# Designing a nanobody against a DUF6950 protein

The target is a DUF6950 domain-containing protein from Bosea spartocytisi.

Target sequence: MTLADYLRDGAARPFAWDACDCCSWACAWVMLRRGVDPSQPWRGRYRTARGAIRQIRRAGGDFLDVVSKAMAAAGLVETSEPQSGDVGLVQTPAGLALAIRTPLGWAAKAERGIAAAPFRCLRAWSV

Starting nanobody, numbered sequentially rather than by an antibody scheme: EVQLVESGGGLVQAGGSLRLSCVASGIISGSHLLAWYRQPPGNERDWVATIFRSFTNEADSVKGRFTVSRDNAKNTLYLQMNSLEPEDTATYYCWDYKRNIWGQGTLVTVSS

Co-folded model of the target and the binder:
């Protein structure tokens, strides 16, 4: 399978917390590429944004720390030079989100599709 | 509560083939990401293959020999295992990403 096909699928599917939250889309890509799911500590336990945020707080801190810990526990290596298909925590107008590296920047799951832009990346992992 | 039940495991000689099935008690249509894992005796659980919609991927150690597929009408995930080697001996588990549930496992033993 290719990154382009995955992005096309993401662009066609509407965003829903109970099916695909702000982290689940990128984590499903990691699952497809590496067979690990970094979001297991919170995914499937909550169906709303409030539930997801509460789970992150219970996991011991802010979103960057929780994501970094989960990525490390899943065996994913941090990279300062992300390549297409790598995953990063990025700043979007809607807040922090997990996104997939593209040639033109970062693709993050949005309500009706994907938001693709050169978002500021806080940390990235090789996938 | 949805349950996953694996079947199709057994004893097979090296070079042989098996097809594993994982039947879900609930709907696993379209948007479900499903995966196969295996746990060799005395070892950690290893990823084998993932299927999500039309996307599939297999671990490098089994690529070209194992193929993941599914039949949404039957709520069933499959693993076709060809050219089996003794190193493929393990308990095989299926996993539903959305529900974060595992099956009970089916044992595959490959003799030389």
């Amino acid at each position: 399978m290719t990154l382009a096909d995955y992005l096309r699928d993401g662009a066609a599917r509407p965003f829903a917390w109970d099916a695909c939250d702000c982290c689940s889309w990128a984590c499903a890509w990691v699952m497809l590429r590496r067979g690990v799911d970094p979001s297991q500590p919170w995914r499937g336990r909550y169906r709303t944004a409030r539930g997801a945020i509460r789970q992150i707080r219970r996991a011991g801190g802010d979103f960057l720390d929780v994501v970094s810990k989960a990525m490390a526990a899943a065996g994913l290596v941090e990279t300062s030079e992300p390549q297409s298909g790598d995953v990063g925590l990025v700043q979007t107008p809607a807040g922090l989100a997990l996104a997939i590296r593209t040639p033109l920047g970062w693709a993050a799951k949005a309500e009706r599709g994907i938001a693709a832009a050169p978002f500021r990346c806080l940390r990235a992992w090789s996938v | 509560e949805v349950q996953l039940v694996e079947s199709g495991g057994g004893l097979v000689q090296a070079g042989g083939s098996l097809r594993l099935s994982c039947v879900a008690s609930g709907i696993i249509s379209g948007s479900h990401l499903l995966a196969w894992y295996r746990q060799p005796p005395g070892n950690e659980r290893d990823w084998v293959a993932t299927i999500f919609r039309s996307f599939t991927n297999e671990a490098d150690s089994v690529k070209g020999r194992f193929t993941v597929s599914r039949d949404n009408a039957k709520n069933t995930l499959y693993l076709q295992m060809n050219s089996l080697e003794p190193e493929d001996t393990a308990t095989y588990y299926c996993w539903d990403y959305k529900r974060n549930i595992w099956g009970q496992g089916t044992l595959v033993t490959v003799s030389s």

All structures and binding outcomes here are computed predictions, not laboratory measurements.

## 1. N57G

In the nanobody's CDR2, N57 hydrogen-bonds to the backbone of target L32. What happens when glycine replaces it?

The mutant comes out ahead in the prediction and becomes the working design. G57 only grazes L32, but framework W47 now packs against target L32 and R33, while the nanobody's R53 and W95 lose some packing. Removing the side chain may let W47 settle closer.

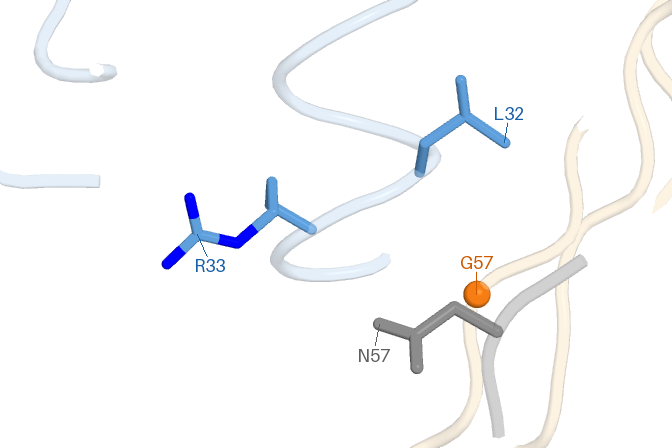
N57G beside target L32 and R33, with the old side chain gray, the new one orange and target residues blue. Each close-up shows one of several predicted models, with close polar atoms joined by dashes; the text follows the consensus of the predictions, so the two can differ.

## 2. L33W

L33, in CDR1, rests against target W17, A28 and M31. How does tryptophan fare here?

Predicted binding is far weaker, and the model cannot place the nanobody reliably. The double ring is probably too large for the space against the target's helix.

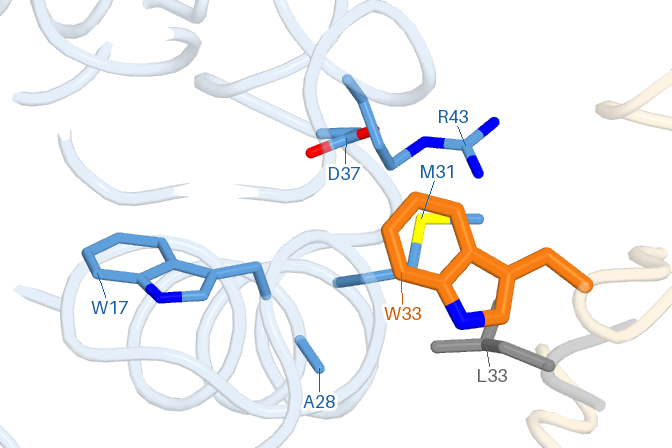
L33W with target W17, A28, M31, D37 and R43.

## 3. G57D and Y97K

G57 skims target L32. In CDR3, Y97 packs against target W17, D37 and R43 and hydrogen-bonds to S39 and R43. What does introducing two charges do?

The mutant scores far below the working design, with no dependable binding geometry. Aspartate may crowd position 57, or lysine may replace the ring poorly; the effects cannot be separated.

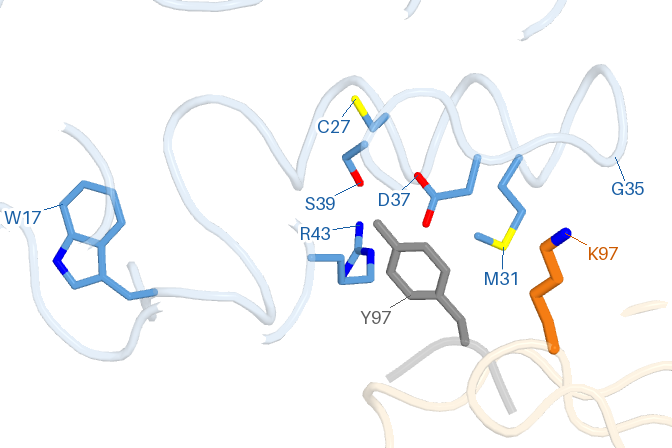
Y97K near target W17, M31, D37, S39 and R43.

## 4. F52D

The CDR2 ring of F52 touches target Y6, F15, W17, A28 and L32. Does aspartate suit this spot?

The modelled interaction gets weaker. D52 reaches only L32, and nearby nanobody residues lose contact with target P14 and W17. A short, charged side chain likely matches this hydrophobic patch badly.

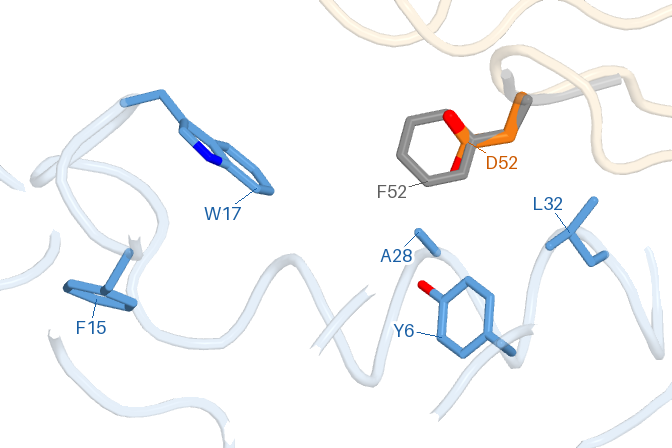
F52D among target Y6, F15, W17, A28 and L32.

## 5. L33G and F55Y

L33 contacts target W17, A28 and M31, while F55 in CDR2 covers target M1, D5, Y6, D9 and L32. What follows from removing one side chain and adding a hydroxyl to the other?

The pair is expected to hurt badly, and no convincing complex forms. Glycine plausibly leaves a cavity, though tyrosine could also contribute.

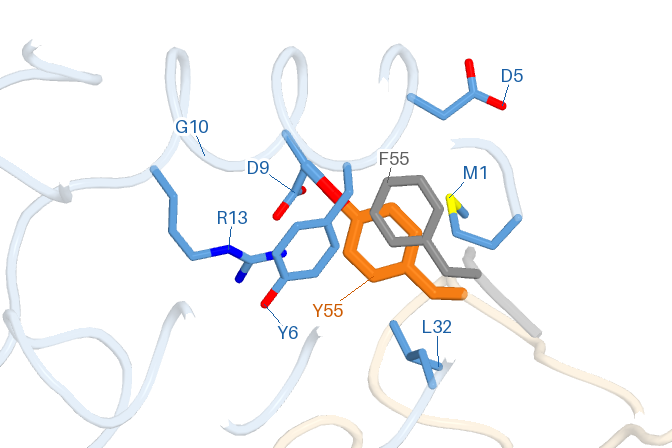
F55Y with target M1, D5, Y6, D9 and L32.

## 6. R53H

R53 in CDR2 forms a salt bridge with target D9 and a hydrogen bond to the P14 backbone, and lies near R13. How does histidine compare?

Predicted binding is stronger, so R53H joins the working design. H53 packs against R13, and the nanobody's W95 regains target D37. Relieving repulsion between two arginines may outweigh the lost bonds.

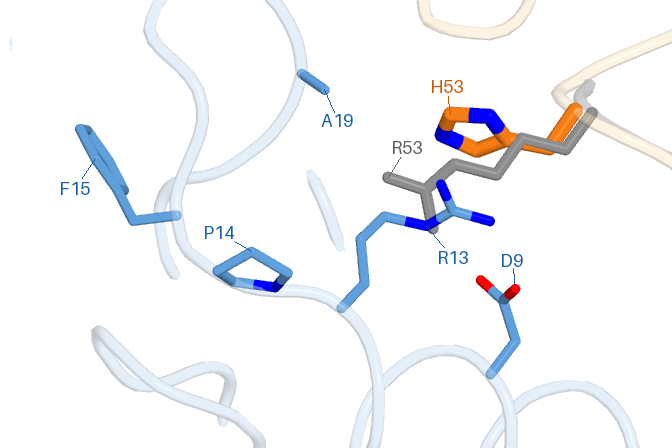
R53H near target D9, R13 and P14.

## 7. W95N

W95, in CDR3, lies against target M31 and D37. Can asparagine take its place?

This mutant falls behind in the prediction. N95 makes no lasting target contact, so the lost packing probably matters in this design.

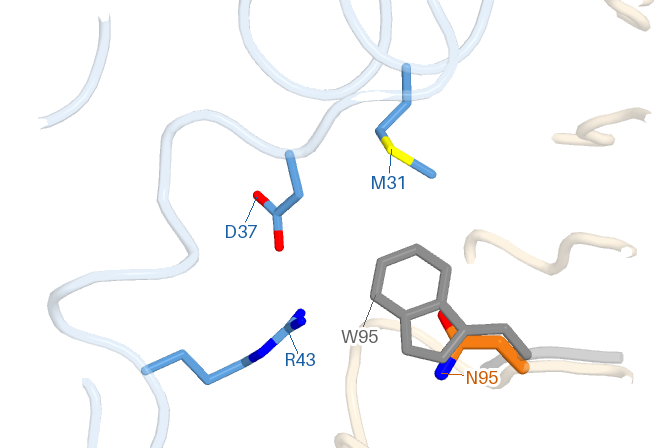
W95N with target M31, D37 and R43.

## 8. T50K and Y97F

T50 in CDR2 packs on target M31 and L32 and hydrogen-bonds to the M31 backbone. Y97 contacts target D37, S39 and R43. What if both lose their hydroxyls, to lysine and phenylalanine?

The modelled interaction gets much weaker, and the nanobody's placement is uncertain. Lysine may fit poorly in threonine's space, and phenylalanine cannot keep the side-chain bond to S39. Either could be responsible.

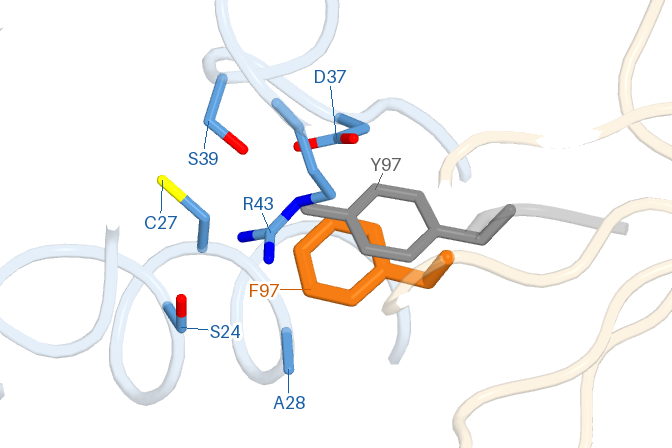
Y97F beside target D37, S39 and R43.

## 9. S29T and S31T

Neither of these CDR1 serines touches the target consistently. Does adding a methyl group to each matter?

The prediction is essentially unchanged, and the working design keeps its serines. The threonines make no lasting contact either, which likely explains the tie.

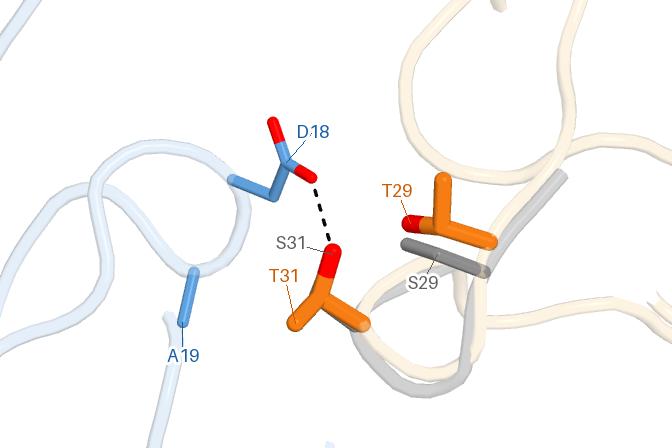
S29T and S31T with target D18 and A19.

## 10. S31W and G57M

The nanobody's S31 has no regular partner, and G57 just brushes target L32. What do large hydrophobic side chains do here?

The mutant comes out far behind in the prediction, without a trustworthy pose. Methionine may fill space that framework W47 needs, but tryptophan could also obstruct docking.

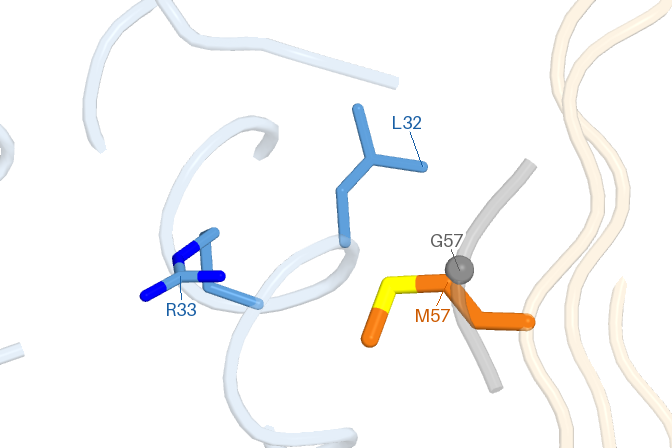
G57M beside target L32 and R33.

## 11. F55L and Y97R

F55 covers target M1, D5, Y6, D9 and L32. Y97 packs on target D37 and R43 and hydrogen-bonds to S39 and R43. What comes of replacing both rings?

The mutant scores above the working design, and both mutations carry forward. L55 keeps every contact but L32, and neighboring T56 gains a backbone hydrogen bond with target M1. R97 forms a salt bridge with target D37, hydrogen-bonds to S24 and packs on A28, though it sits near positively charged R43. The new bonds may explain the gain, but neither mutation can be credited alone.

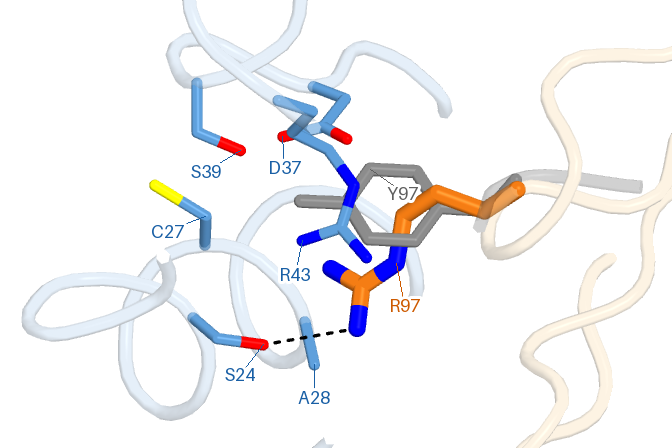
Y97R among target S24, A28, D37, S39 and R43.

## 12. F52W and W95A

F52 now touches target Y6, A28 and L32, and W95 only target M31. What if the first grows and the second shrinks?

Predicted binding stays about level, and the pair is not kept. W52 adds target R13, while A95 loses contact. The nanobody's R97 picks up M31 but lets go of S24 and A28. Gains may offset losses, or W95 may matter less with R97 present.

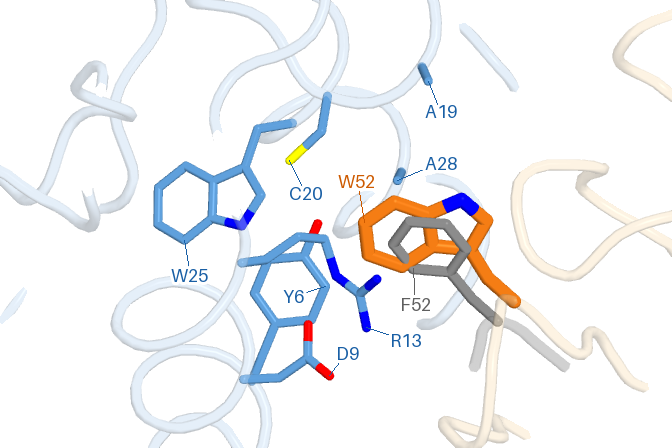
F52W near target Y6, D9, R13 and A28.

## 13. A35E and T50I

A35 in CDR1 lightly touches target M31, whose backbone hydrogen-bonds to the nanobody's T50. How do glutamate and isoleucine fare?

Together they are expected to hurt greatly, and the model settles on no reliable complex. Isoleucine cannot make threonine's hydrogen bond, and glutamate may bury a charge beside M31; their shares are unknown.

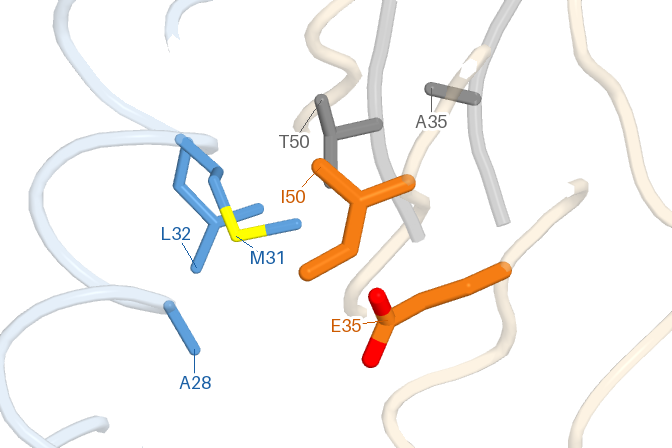
A35E and T50I with target A28, M31 and L32.

## 14. L55E

L55 packs against target M1, D5, Y6 and D9. What does a negative charge do there?

Predicted binding is weaker. E55 touches M1, D5 and L32, but is probably repelled by the nearby D5 and D9. The nanobody also loses hydrogen bonds from H53 to target R13 and from T56 to target M1.

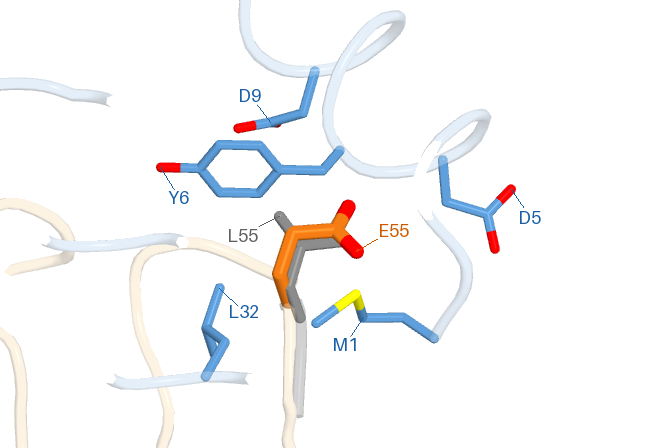
L55E with target M1, D5, Y6, D9 and L32.

## 15. L33F

L33 sits against target A28 and M31. Is phenylalanine a suitable substitute?

It scores far below the working design. F33 touches the same residues, but the nanobody's T50 loses its bond to M31, and R97 loses target S24 and A28. As with tryptophan, extra bulk seems to disturb a close fit.

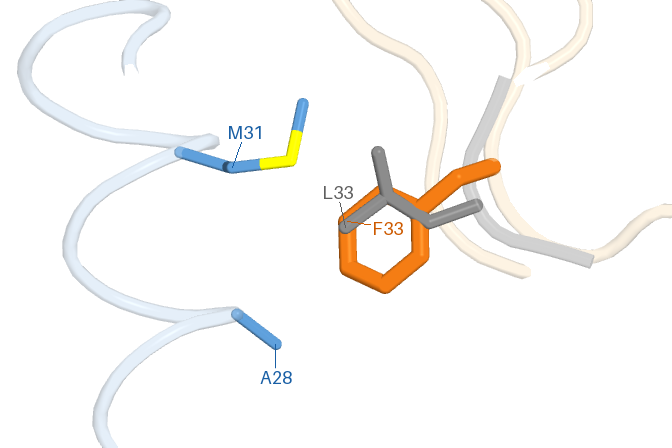
L33F against target A28 and M31.

## 16. L55I and G57D

L55 contacts target M1, D5, Y6 and D9, and G57 lies at the edge of target L32. What happens with isoleucine and aspartate?

The modelled interaction weakens sharply, leaving no credible pose. G57D also appeared in mutant 3, which makes it a suspect, but it is never tested alone.

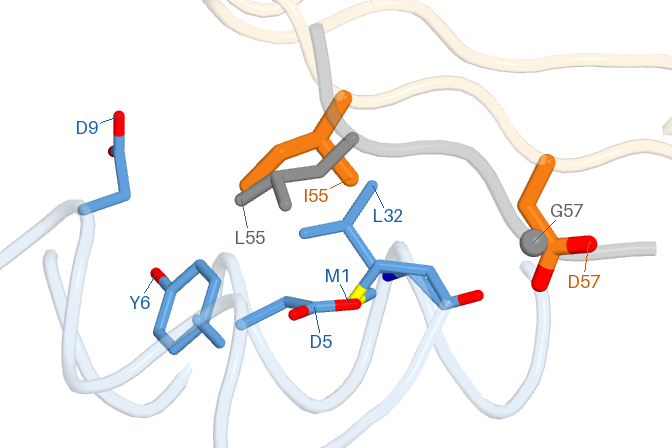
L55I and G57D near target M1, D5, Y6, D9 and L32.

## 17. F52V and R97Y

F52 packs on target Y6, A28 and L32, while R97 contacts target S24, A28, D37 and R43. How does valine combine with a return to tyrosine?

The prediction is roughly a tie, so the working design stands. V52 loses Y6 but holds A28 and L32, and Y97 recovers its hydrogen bonds to target S39 and R43. Both positions appear to allow alternatives, at least in combination.

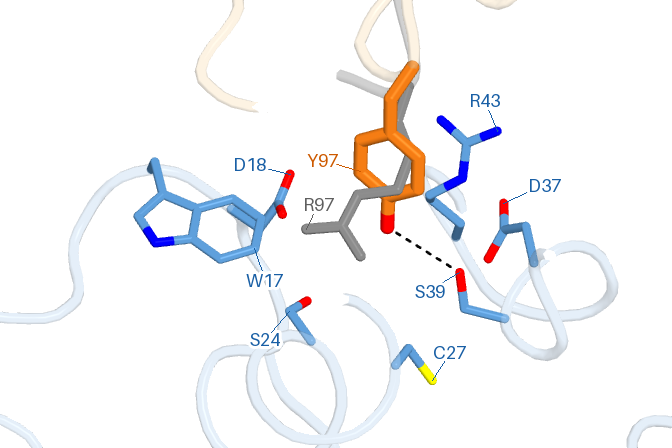
R97Y with target S24, D37, S39 and R43.

## 18. L55V

L55 lies across target M1, D5, Y6 and D9. What does shortening it to valine do?

The mutant comes out behind in the prediction. V55 trades D5 for L32, and the nanobody's R97 loses target S24 and A28. The shorter side chain may shift the whole nanobody, though the contacts do not establish this.

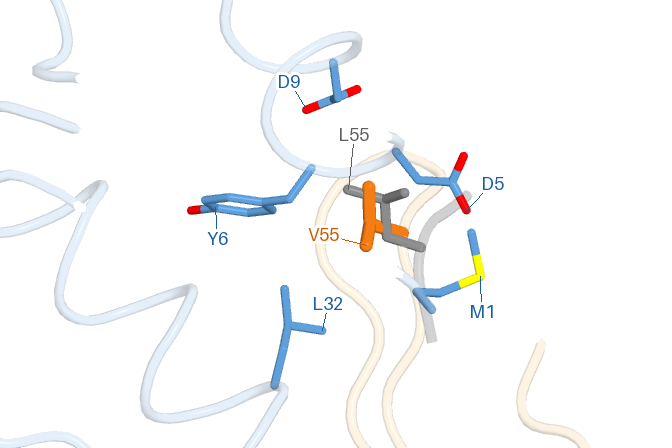
L55V among target M1, D5, Y6, D9 and L32.

## What this target wants

The best design carries R53H, F55L, N57G and Y97R. Its predicted binding is far stronger than the starting nanobody's, and its interface is modelled with confidence.

Final sequence: EVQLVESGGGLVQAGGSLRLSCVASGIISGSHLLAWYRQPPGNERDWVATIFHSLTGEADSVKGRFTVSRDNAKNTLYLQMNSLEPEDTATYYCWDRKRNIWGQGTLVTVSS

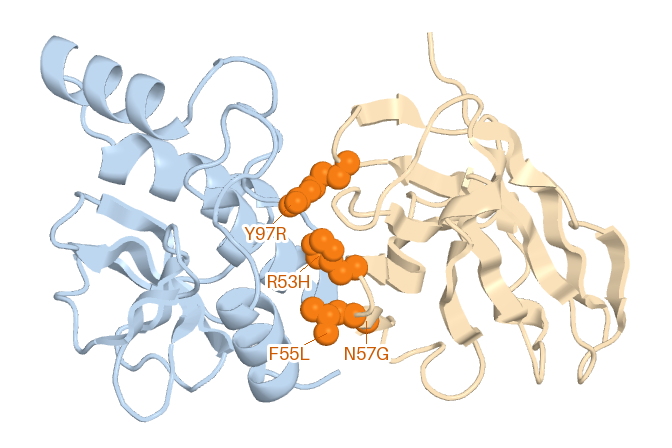
The final complex, with the target pale blue, the nanobody pale orange and the mutated side chains as orange spheres.

The predictions favor a close hydrophobic fit around target A28, M31 and L32. On the nanobody, that means leucine at 33, a hydrophobic residue at 52 and T50 with its hydrogen bond. Glycine is favored at 57, apparently making room for W47. W95 is worth keeping, although alanine is tolerated alongside W52.

Around this core, the predictions prefer histidine at 53 beside target R13, leucine at 55 against the target's N-terminus, and arginine or tyrosine at 97 near target D37. The nanobody's Y37, K98 and N100 add polar contacts with target G35, D18 and Q40, respectively, but are never varied.

The predictions argue against aromatic rings at 33, acidic residues at 52 or 55, valine at 55 and asparagine at 95. Replacing T50 or G57 also looks risky, though that evidence comes mainly from paired mutations.